# Nanobody variants against thiamine-phosphate kinase

The target was thiamine-phosphate kinase from Methylobacterium indicum.

Target sequence: EAAALASCPLLGGDTVRASGPMLLGITALGEVPSGTMVRRGGARVGDRLLVSGSIGDAALGLKLRQKPAAAWGDALSYPVRAALVDRYLHPRARLPLAPHLRAHARAAMDVSDGLVGDLAKMMRAADLSAEIEIDPIPLSDAARAALAVEPGLLDVALTGGDDYEILCAVDPAAVPALQAAAERAGVPLTEIGTVTEGGAPPVLRDAKGEIRHFRSGSFSHF

Starting nanobody, numbered sequentially along the chain: QVQLQESGGGLVQAGGSLRLSCAASGNLSGILNTGWYRQAPGKERELVAGILSEGKTNYADSVKGRFTISRDNAKNTVYLQMNSLKPEDTAVYYCAVVKSSRGGGYGLDVYWGQGTQVTVSS

Backbone model:
């Protein structure tokens, strides 16, 4: 069922006896027209950075599963809690964006290990940096409800994994066309920043213009 | 844009009571939540009690039945009445206000007070 929903047919498989722990291997094969693959490392200075859908639901959902008695979780309604956990359990592939990313994006990658970390990976691949505004980063209503109760969850939302949204870098001139195509495809893209010179880690600024520092290891430890 | 002034902390014996106040001023439109948080030495900050804009309250399990959050809209002040205090309630208590600032995506502004020390002696 999952393979059919993602338009990824099951082509074959096999089962073998193993002497150790159970292993599950999955191989996926795909093709693109020659020269059209959008890679992680194609960004250029001045490109705009955009992210699809919303960020942070899966990381918050995981926190609720790990600590179901947390006070902030108890403050949330059941539908809000369920929405966060659902995003953790049922990632949505953003396949409708693929042809539009090929047409308009210079770089793209999925956001799987947290927006902050994956942004840094995209910039390192191009030997560049970025300026990000935190306020435009798209959060769902459920994530916003959680943050209204416990503001420290912003760090979890931006550094936690399993979003499976798309991060892309796009020539400023192409942004309107890409955003229009994304809207028609039902997957919104939100501009969050700009690619800059230099190999320093990306800079994320709050609404006051002050730099916010994120450390993924510190948030995994509470 | 929002200023918070906390008061009411201090030293108290176990079993005693304190009332914390958080007076807010400035641009108070769009408040979604006002809450009290605490941080003991060597521990992470934790939510103690909150009051949402519609009036719904919430409490950490460790303080239920002992602490009461309330709001006086005429004074723009949120109170935390802390009864039956225990030594483990010793911490710096922070007031925070969360506002909607809907300019796009994230859309929340968070304002913190300076903190007030509560010490409960055994």
């Amino acid at each position: 069922e999952a393979a059919a929903l993602a338009s990824c047919p099951l082509l074959g498989g096999d089962t073998v006896r193993a002497s150790g722990p159970m292993l599950l291997g999955i191989t996926a094969l795909g093709e693109v027209p020659s020269g059209t693959m959008v890679r992680r490392g194609g960004a250029r200075v001045g490109d705009r950075l955009l992210v699809s859908g919303s960020i942070g639901d899966a990381a918050l959902g995981l926190k609720l599963r790990q600590k179901p008695a947390a006070a902030w979780g108890d403050a949330l309604s059941y539908p809000v809690r369920a929405a966060l956990v659902d995003r953790y359990l049922h990632p949505r592939a953003r396949l409708p964006l693929a042809p539009h990313l090929r047409a308009h994006a210079r770089a793209a990658m999925d956001v799987s290990d947290g927006l902050v970390g994956d942004l840094a990976k995209m910039m390192r691949a191009a030997d560049l940096s970025a300026e990000i505004e935190i306020d435009p980063i798209p959060l769902s209503d459920a994530a916003r409800a959680a943050l209204a109760v416990e503001p420290g969850l912003l760090d979890v939302a931006l550094t936690g994994g399993d979003d499976y949204e798309i991060l892309c870098a796009v020539d400023p001139a192409a942004v309107p066309a890409l955003q229009a195509a994304a809207e028609r495809a039902g997957v919104p893209l939100t501009e969050i920043g700009t690619v800059t010179e230099g190999g320093a880690p990306p800079v994320l600024r709050d609404a006051k213009g002050e730099i916010r520092h994120f450390r993924s290891g510190s948030f995994s430890h509470f | 844009q929002v200023q918070l002034q906390e008061s009411g902390g201090g030293l108290v014996q176990a079993g005693g009571s304190l009332r914390l106040s958080c007076a807010a001023s400035g641009n108070l439109s769009g408040i979604l939540n006002t809450g009290w948080y605490r941080q003991a030495p060597g521990k992470e900050r934790e939510l103690v009690a909150g009051i949402l804009s519609e009036g719904k309250t919430n409490y950490a399990d460790s303080v239920k039945g002992r602490f009461t959050i309330s709001r006086d809209n005429a004074k723009n002040t949120v109170y935390l009445q802390m009864n039956s205090l225990k030594p483990e309630d010793t911490a710096v208590y922070y007031c925070a206000v969360v506002k909607s600032s809907r300019g796009g995506g994230y859309g929340l502004d968070v304002y913190w007070g300076q903190g007030t020390q509560v010490t409960v002696s055994s």

All structures and binding outcomes here came from computational models of the complex, not from measurement.

## N33S + G103F + G105A + V110K

With N33S + G103F + G105A + V110K, predicted affinity was far lower than for the starting nanobody, which remained the working design. The variant could not be placed reliably on the target, so only the old contacts offered clues.

In CDR1, N33 had packed against target A148 and hydrogen-bonded to its backbone, a bond that a shorter serine might not reach. In CDR3, V110 had rested on target P151, a nonpolar surface that offers nothing to lysine's charge. Binder G103 had made no consistent contact and G105 had only grazed target D135 and P136, but replacing glycines can restrict a loop's shape. Any of these changes could have contributed.

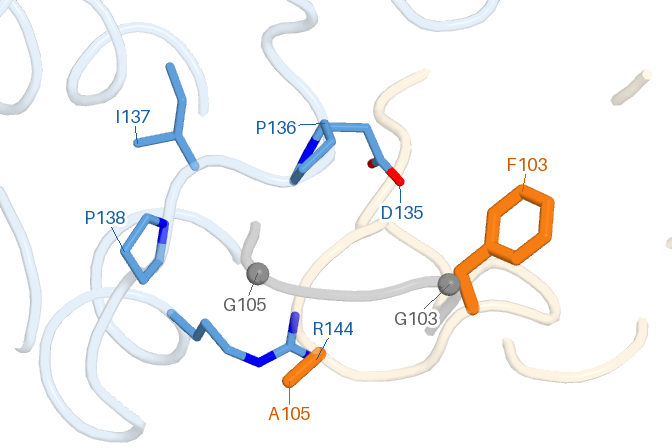
Binder G105A and G103F laid onto the earlier pose near target D135, P136, I137, P138 and R144, with old side chains gray, new ones orange and target residues blue. Here and below, any dashes link polar atoms that lie close in one sampled model; the text goes by what most predictions agree on, which may be fewer bonds.

## L28I + N58H

The variant carrying L28I + N58H was predicted to bind more tightly and became the working design. In CDR2, N58 had packed against target A75. Histidine kept that contact and also reached target V149, plausibly because its flat ring covered more of these small nonpolar side chains. Binder position 28, in CDR1, had no consistent contact with either residue. The contacts therefore pointed to H58, although the two replacements were not tested separately.

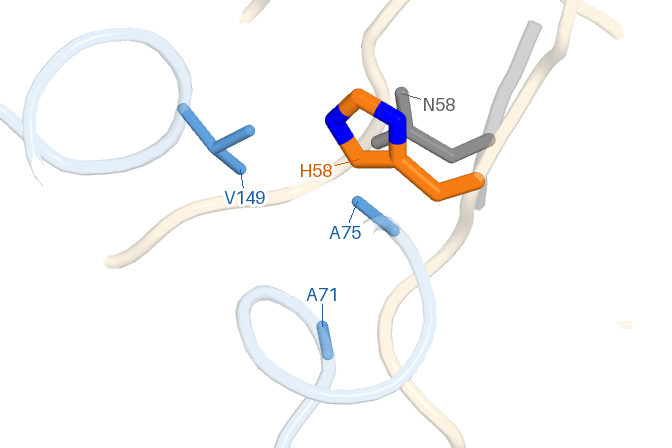
Binder N58H beside target A71, A75 and V149.

## G105N + G107D

G105N + G107D gave a much lower predicted affinity and was not kept. No dependable pose emerged. Binder G105 had lain lightly along target residues D135 to L139 and R144, while the backbone of G107 had hydrogen-bonded to target D135. An aspartate at 107 would bring a negative charge close to that acidic residue, and repulsion was a reasonable suspect. The asparagine at 105 might also have crowded the loop where it ran close to the target.

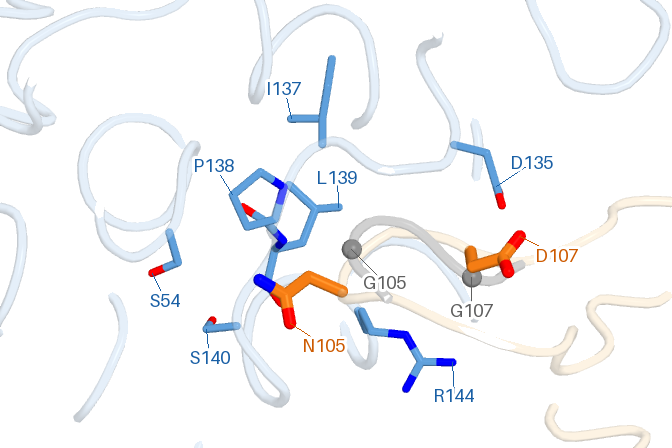
Binder G105N and G107D laid onto the earlier pose, with target S54, D135, I137, P138, L139, S140 and R144.

## Y59G + G107M

Predicted affinity was higher with Y59G + G107M, and both replacements entered the working design. Where binder G107 had offered a backbone hydrogen bond to target D135, methionine packed against target I134, D135, I137, L139 and L154. Its flexible, nonpolar side chain appeared to fill a largely hydrophobic pocket that glycine could not.

Its neighbors adjusted. Binder Y106 gained packing on target I137 and P138 while giving up packing on D135 and L147, and binder L108 reached target A148. A salt bridge from binder K64 to target D74 was lost. CDR2 position 59 only brushed target A71 before and after, so M107 was the likelier source of the gain.

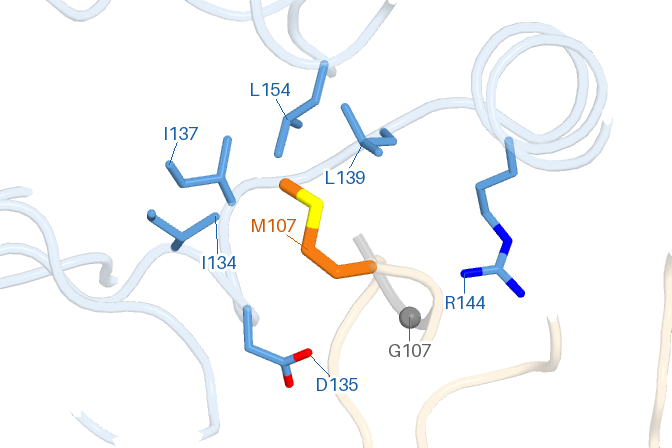
Binder G107M among target I134, D135, I137, L139, R144 and L154.

## V98L + G105S

The V98L + G105S variant was predicted to bind far more weakly, leaving the working design unchanged. Its position on the target was uncertain. Binder V98, near the start of CDR3, had packed against target A148, and the backbone of G105 now hydrogen-bonded to target D135 in the working design. Leucine is as nonpolar as valine but longer and differently branched, so it may have disturbed a close fit against the target helix. This pair alone could not separate that effect from the serine's.

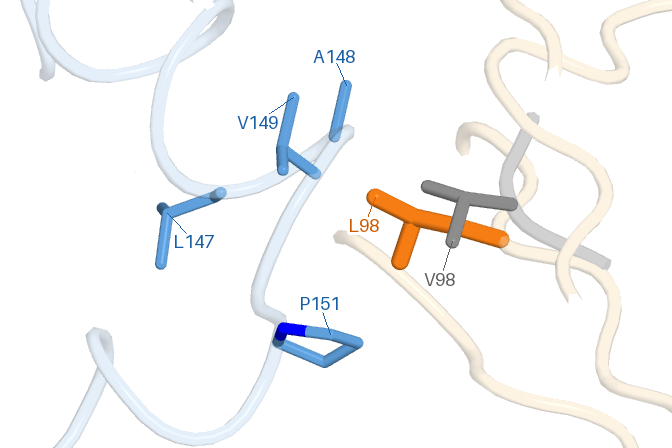
Binder V98L near target L147, A148, V149 and P151.

## G59V + V98W

G59V + V98W also lowered predicted affinity sharply and was discarded. The model found no convincing arrangement of the complex. Binder G59 had made only marginal contact with target A71, whereas V98 had sat directly against target A148. Tryptophan would need much more room there. Two larger residues at 98 had now appeared in much weaker predictions, suggesting limited space, though each came with a second replacement.

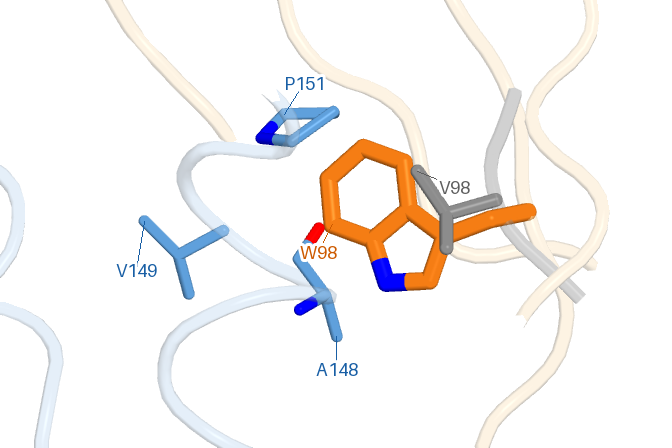
Binder V98W laid onto the earlier pose near target A148, V149 and P151.

## I28T + H58Y + G59Y + M107G

For I28T + H58Y + G59Y + M107G, predicted affinity was far lower, and the working design stood. The clearest change was at binder position 107, where glycine gave up methionine's pocket contacts and merely skimmed target D135 and R144. Binder Y106 also lost target I137, L108 lost target A148, and framework L47 lost target W72.

Binder Y58 packed on target A75 and V149 as histidine had, Y59 barely reached target A71, and T28 stayed out of steady contact. Binder K56 gained hydrogen bonds to the backbone of target D74 and A75, plus packing on A75. These apparently did not make up for the lost hydrophobic packing.

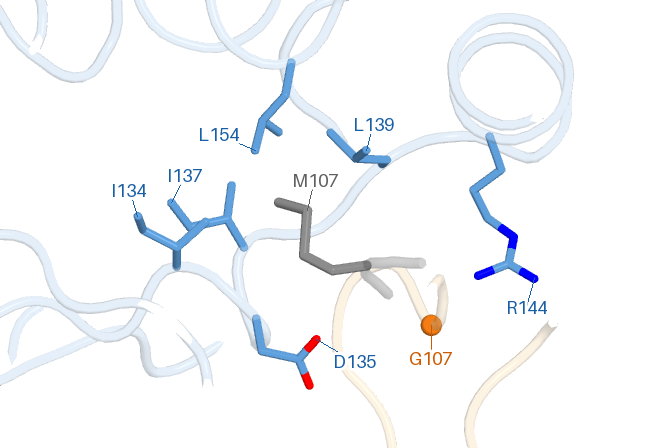
Binder M107G with target I134, D135, I137, L139, R144 and L154.

## H58F + S101R + G104N + G105N

Much weaker binding was predicted for H58F + S101R + G104N + G105N, which was set aside. Without a trustworthy pose, the cause remained open. Phenylalanine could in principle have covered target A75 and V149 as binder H58 did. The other replacements all lay in the CDR3 stretch facing target D135, where binder S101 and the G105 backbone had formed hydrogen bonds and G104 had made slight contact. Arginine would complement the aspartate's charge, but three larger side chains together may have distorted this compact turn.

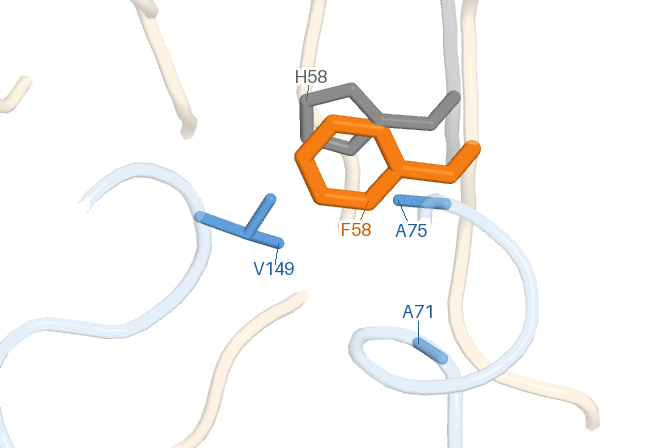
Binder H58F beside target A71, A75 and V149.

## L32V + Y106L

L32V + Y106L was predicted to bind far more weakly and was not carried forward. CDR1 position 32 hardly touched target A148 in either form. Binder Y106 had lain across target P136, I137, P138 and L139, with backbone hydrogen bonds to D135 and R144.

Leucine kept the D135 bond, and binder G105 picked up a backbone bond to R144. However, L106 packed on target I134, D135, I137, L139 and L154, the pocket held by binder M107, which lost I134, I137 and L139. The two aliphatic side chains seemed to compete for one site, leaving the target prolines without their aromatic partner.

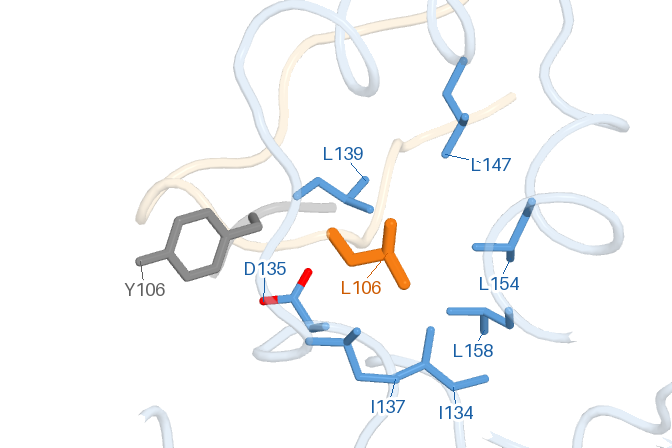
Binder Y106L among target I134, D135, I137, L139, L147, L154 and L158.

## V98A + S101N

Predicted affinity fell steeply with V98A + S101N, so the working design was retained. Binder A98 still packed on target A148, and N101 still hydrogen-bonded to target D135, so the contacts did not explain the loss. Alanine may have filled the space less well or supported CDR3 less firmly. Together with the leucine and tryptophan variants, this suggested that valine's size and shape suited position 98, without proving it.

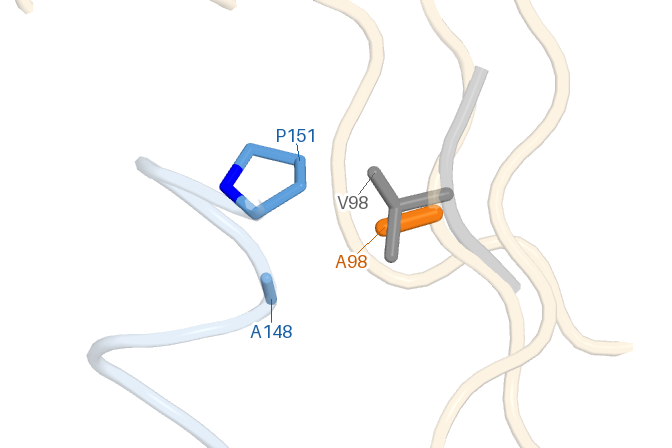
Binder V98A near target A148 and P151.

## L32Y + S100T

The L32Y + S100T variant had a far lower predicted affinity and was dropped. Binder L32 had only grazed target A148, while tyrosine packed against it and hydrogen-bonded to target R144. Meanwhile, binder position 100 lost its own hydrogen bond to R144, which threonine scarcely touched. The arginine had in effect exchanged a CDR3 partner for a CDR1 partner. The original bond may have helped position CDR3, but the size of the drop was not evident from this exchange.

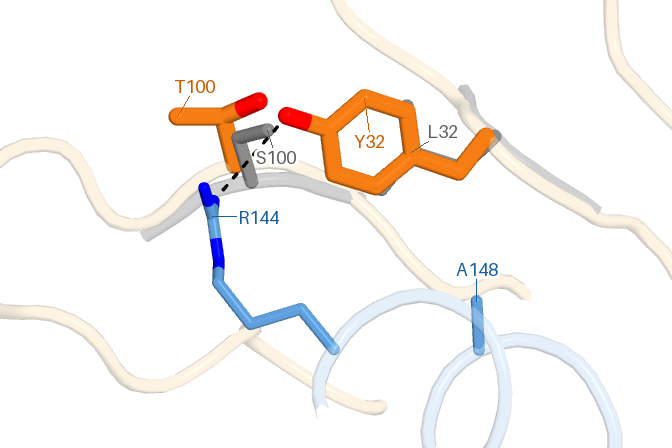
Binder L32Y and S100T with target R144 and A148.

## Y106W + L108I

With Y106W + L108I, the nanobody was predicted to bind much more weakly, and neither replacement was adopted. No reliable complex was obtained. Binder Y106 had covered target P136 to L139, and L108 had packed on the helix bearing target R144, L147 and A148. Both replacements preserved hydrophobic character but changed shape, tryptophan through a larger ring system and isoleucine through branching nearer the backbone. On either side of binder M107, either could have upset the loop's fit.

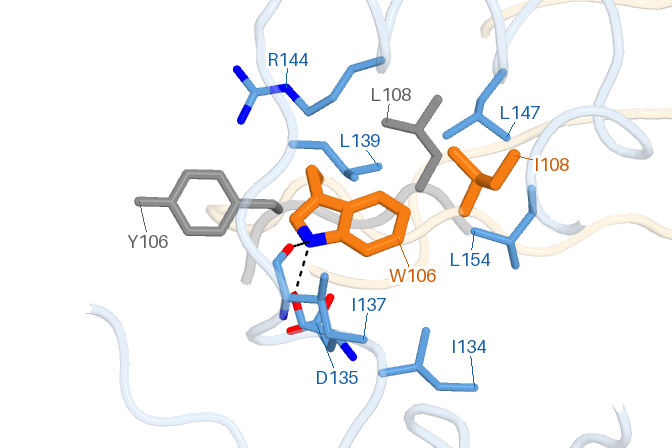
Binder Y106W and L108I among target I134, D135, I137, L139, R144, L147 and L154.

## L52F + G103S + G105S + Y106F

L52F + G103S + G105S + Y106F raised predicted affinity and became the working design. In CDR2, L52 had barely reached target A75 and V149, whereas the larger phenylalanine packed on V149. Binder F106 kept tyrosine's packing on target P136 to L139 and its backbone bonds to D135 and R144, suggesting that the hydroxyl was dispensable.

Binder S105 packed on target D135 in place of glycine's backbone hydrogen bond, and S103 had no steady contact. Binder N33 lost its packing on target A148. No single replacement could be credited, but serine at 105 was clearly tolerated here, which cast more suspicion on V98L in the earlier V98L + G105S variant.

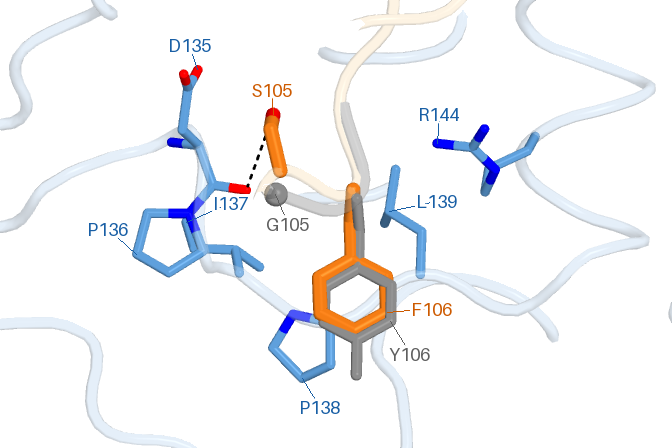
Binder Y106F and G105S beside target D135, P136, I137, P138, L139 and R144.

## F106Y + M107G

The F106Y + M107G variant was predicted to bind more weakly and did not replace the working design. Binder G107 again left the pocket, only brushing target D135 and R144. Binder Y106 shifted away from the target prolines to pack on D135, L139, L147 and L154, with backbone bonds to D135 and I137, and may have partly filled the vacancy.

Binder S105 lost its packing on target D135, and L108 lost target A148. Binder N33 regained A148 packing and S103 hydrogen-bonded to D135, without restoring predicted affinity. The pattern supported a division of labor, with methionine in the pocket and the aromatic ring beside it.

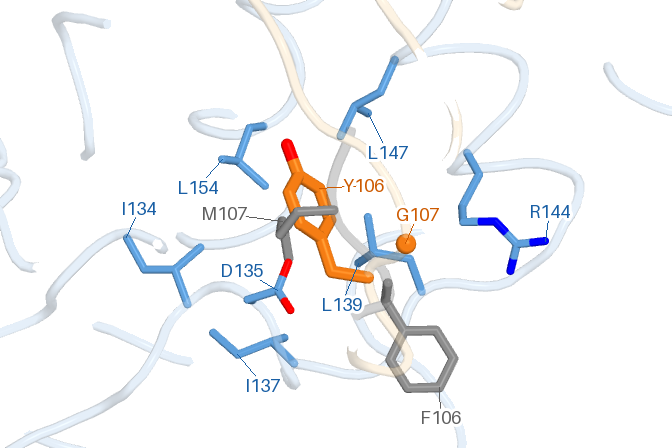
Binder F106Y and M107G with target I134, D135, I137, L139, R144, L147 and L154.

## The final design

The best design carried L28I + L52F + N58H + Y59G + G103S + G105S + Y106F + G107M. Its predicted affinity was far higher than that of the starting nanobody, and its interface was modelled with confidence.

Final sequence: QVQLQESGGGLVQAGGSLRLSCAASGNISGILNTGWYRQAPGKERELVAGIFSEGKTHGADSVKGRFTISRDNAKNTVYLQMNSLKPEDTAVYYCAVVKSSRSGSFMLDVYWGQGTQVTVSS

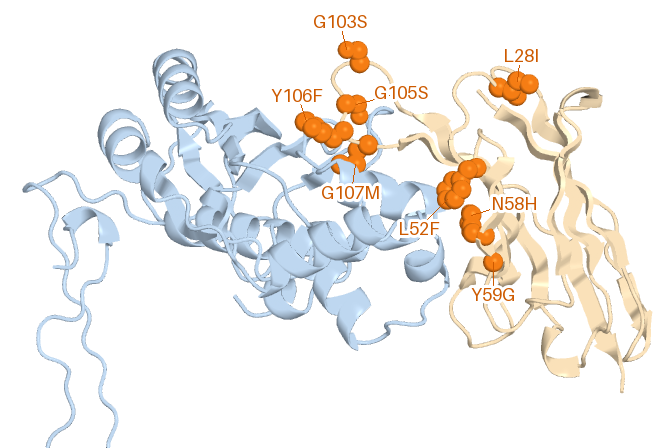
The whole final complex, with the target pale blue, the binder pale orange and side chains that differ from the start as orange spheres.

## What this target wanted from a binder

The predictions favored a CDR3 with three closely fitted hydrophobic residues. Methionine at binder 107 filled the pocket around target I134, I137, L139 and L154. Phenylalanine or tyrosine at 106 covered target P136 to L139 while its backbone bonded to D135 and R144, and leucine at 108 lay against target R144, L147 and A148. Nearby, target D135 was met by a small serine at binder 105 and a salt bridge from binder R102.

Along the target's A148 to P151 stretch, the favored design used binder V98 on A148, V110 and W112 on P151, and hydrogen bonds from N33 and Y37 to the target backbone. Binder rings at F52 and H58 covered target V149 and A75, and binder L47 rested on target A71 and W72. Binder D61 remained near the like-charged target D74, and no variant tested it.

The predictions disfavored variants that resized binder V98, put glycine or aspartate at 107, used leucine or tryptophan at 106, placed lysine at 110, or added bulk to the turn from 101 to 105 beyond serine. Since every variant combined replacements, these preferences were inferences about individual positions. Overall, the models favored filling the hydrophobic pocket while preserving the shape of the loop around it.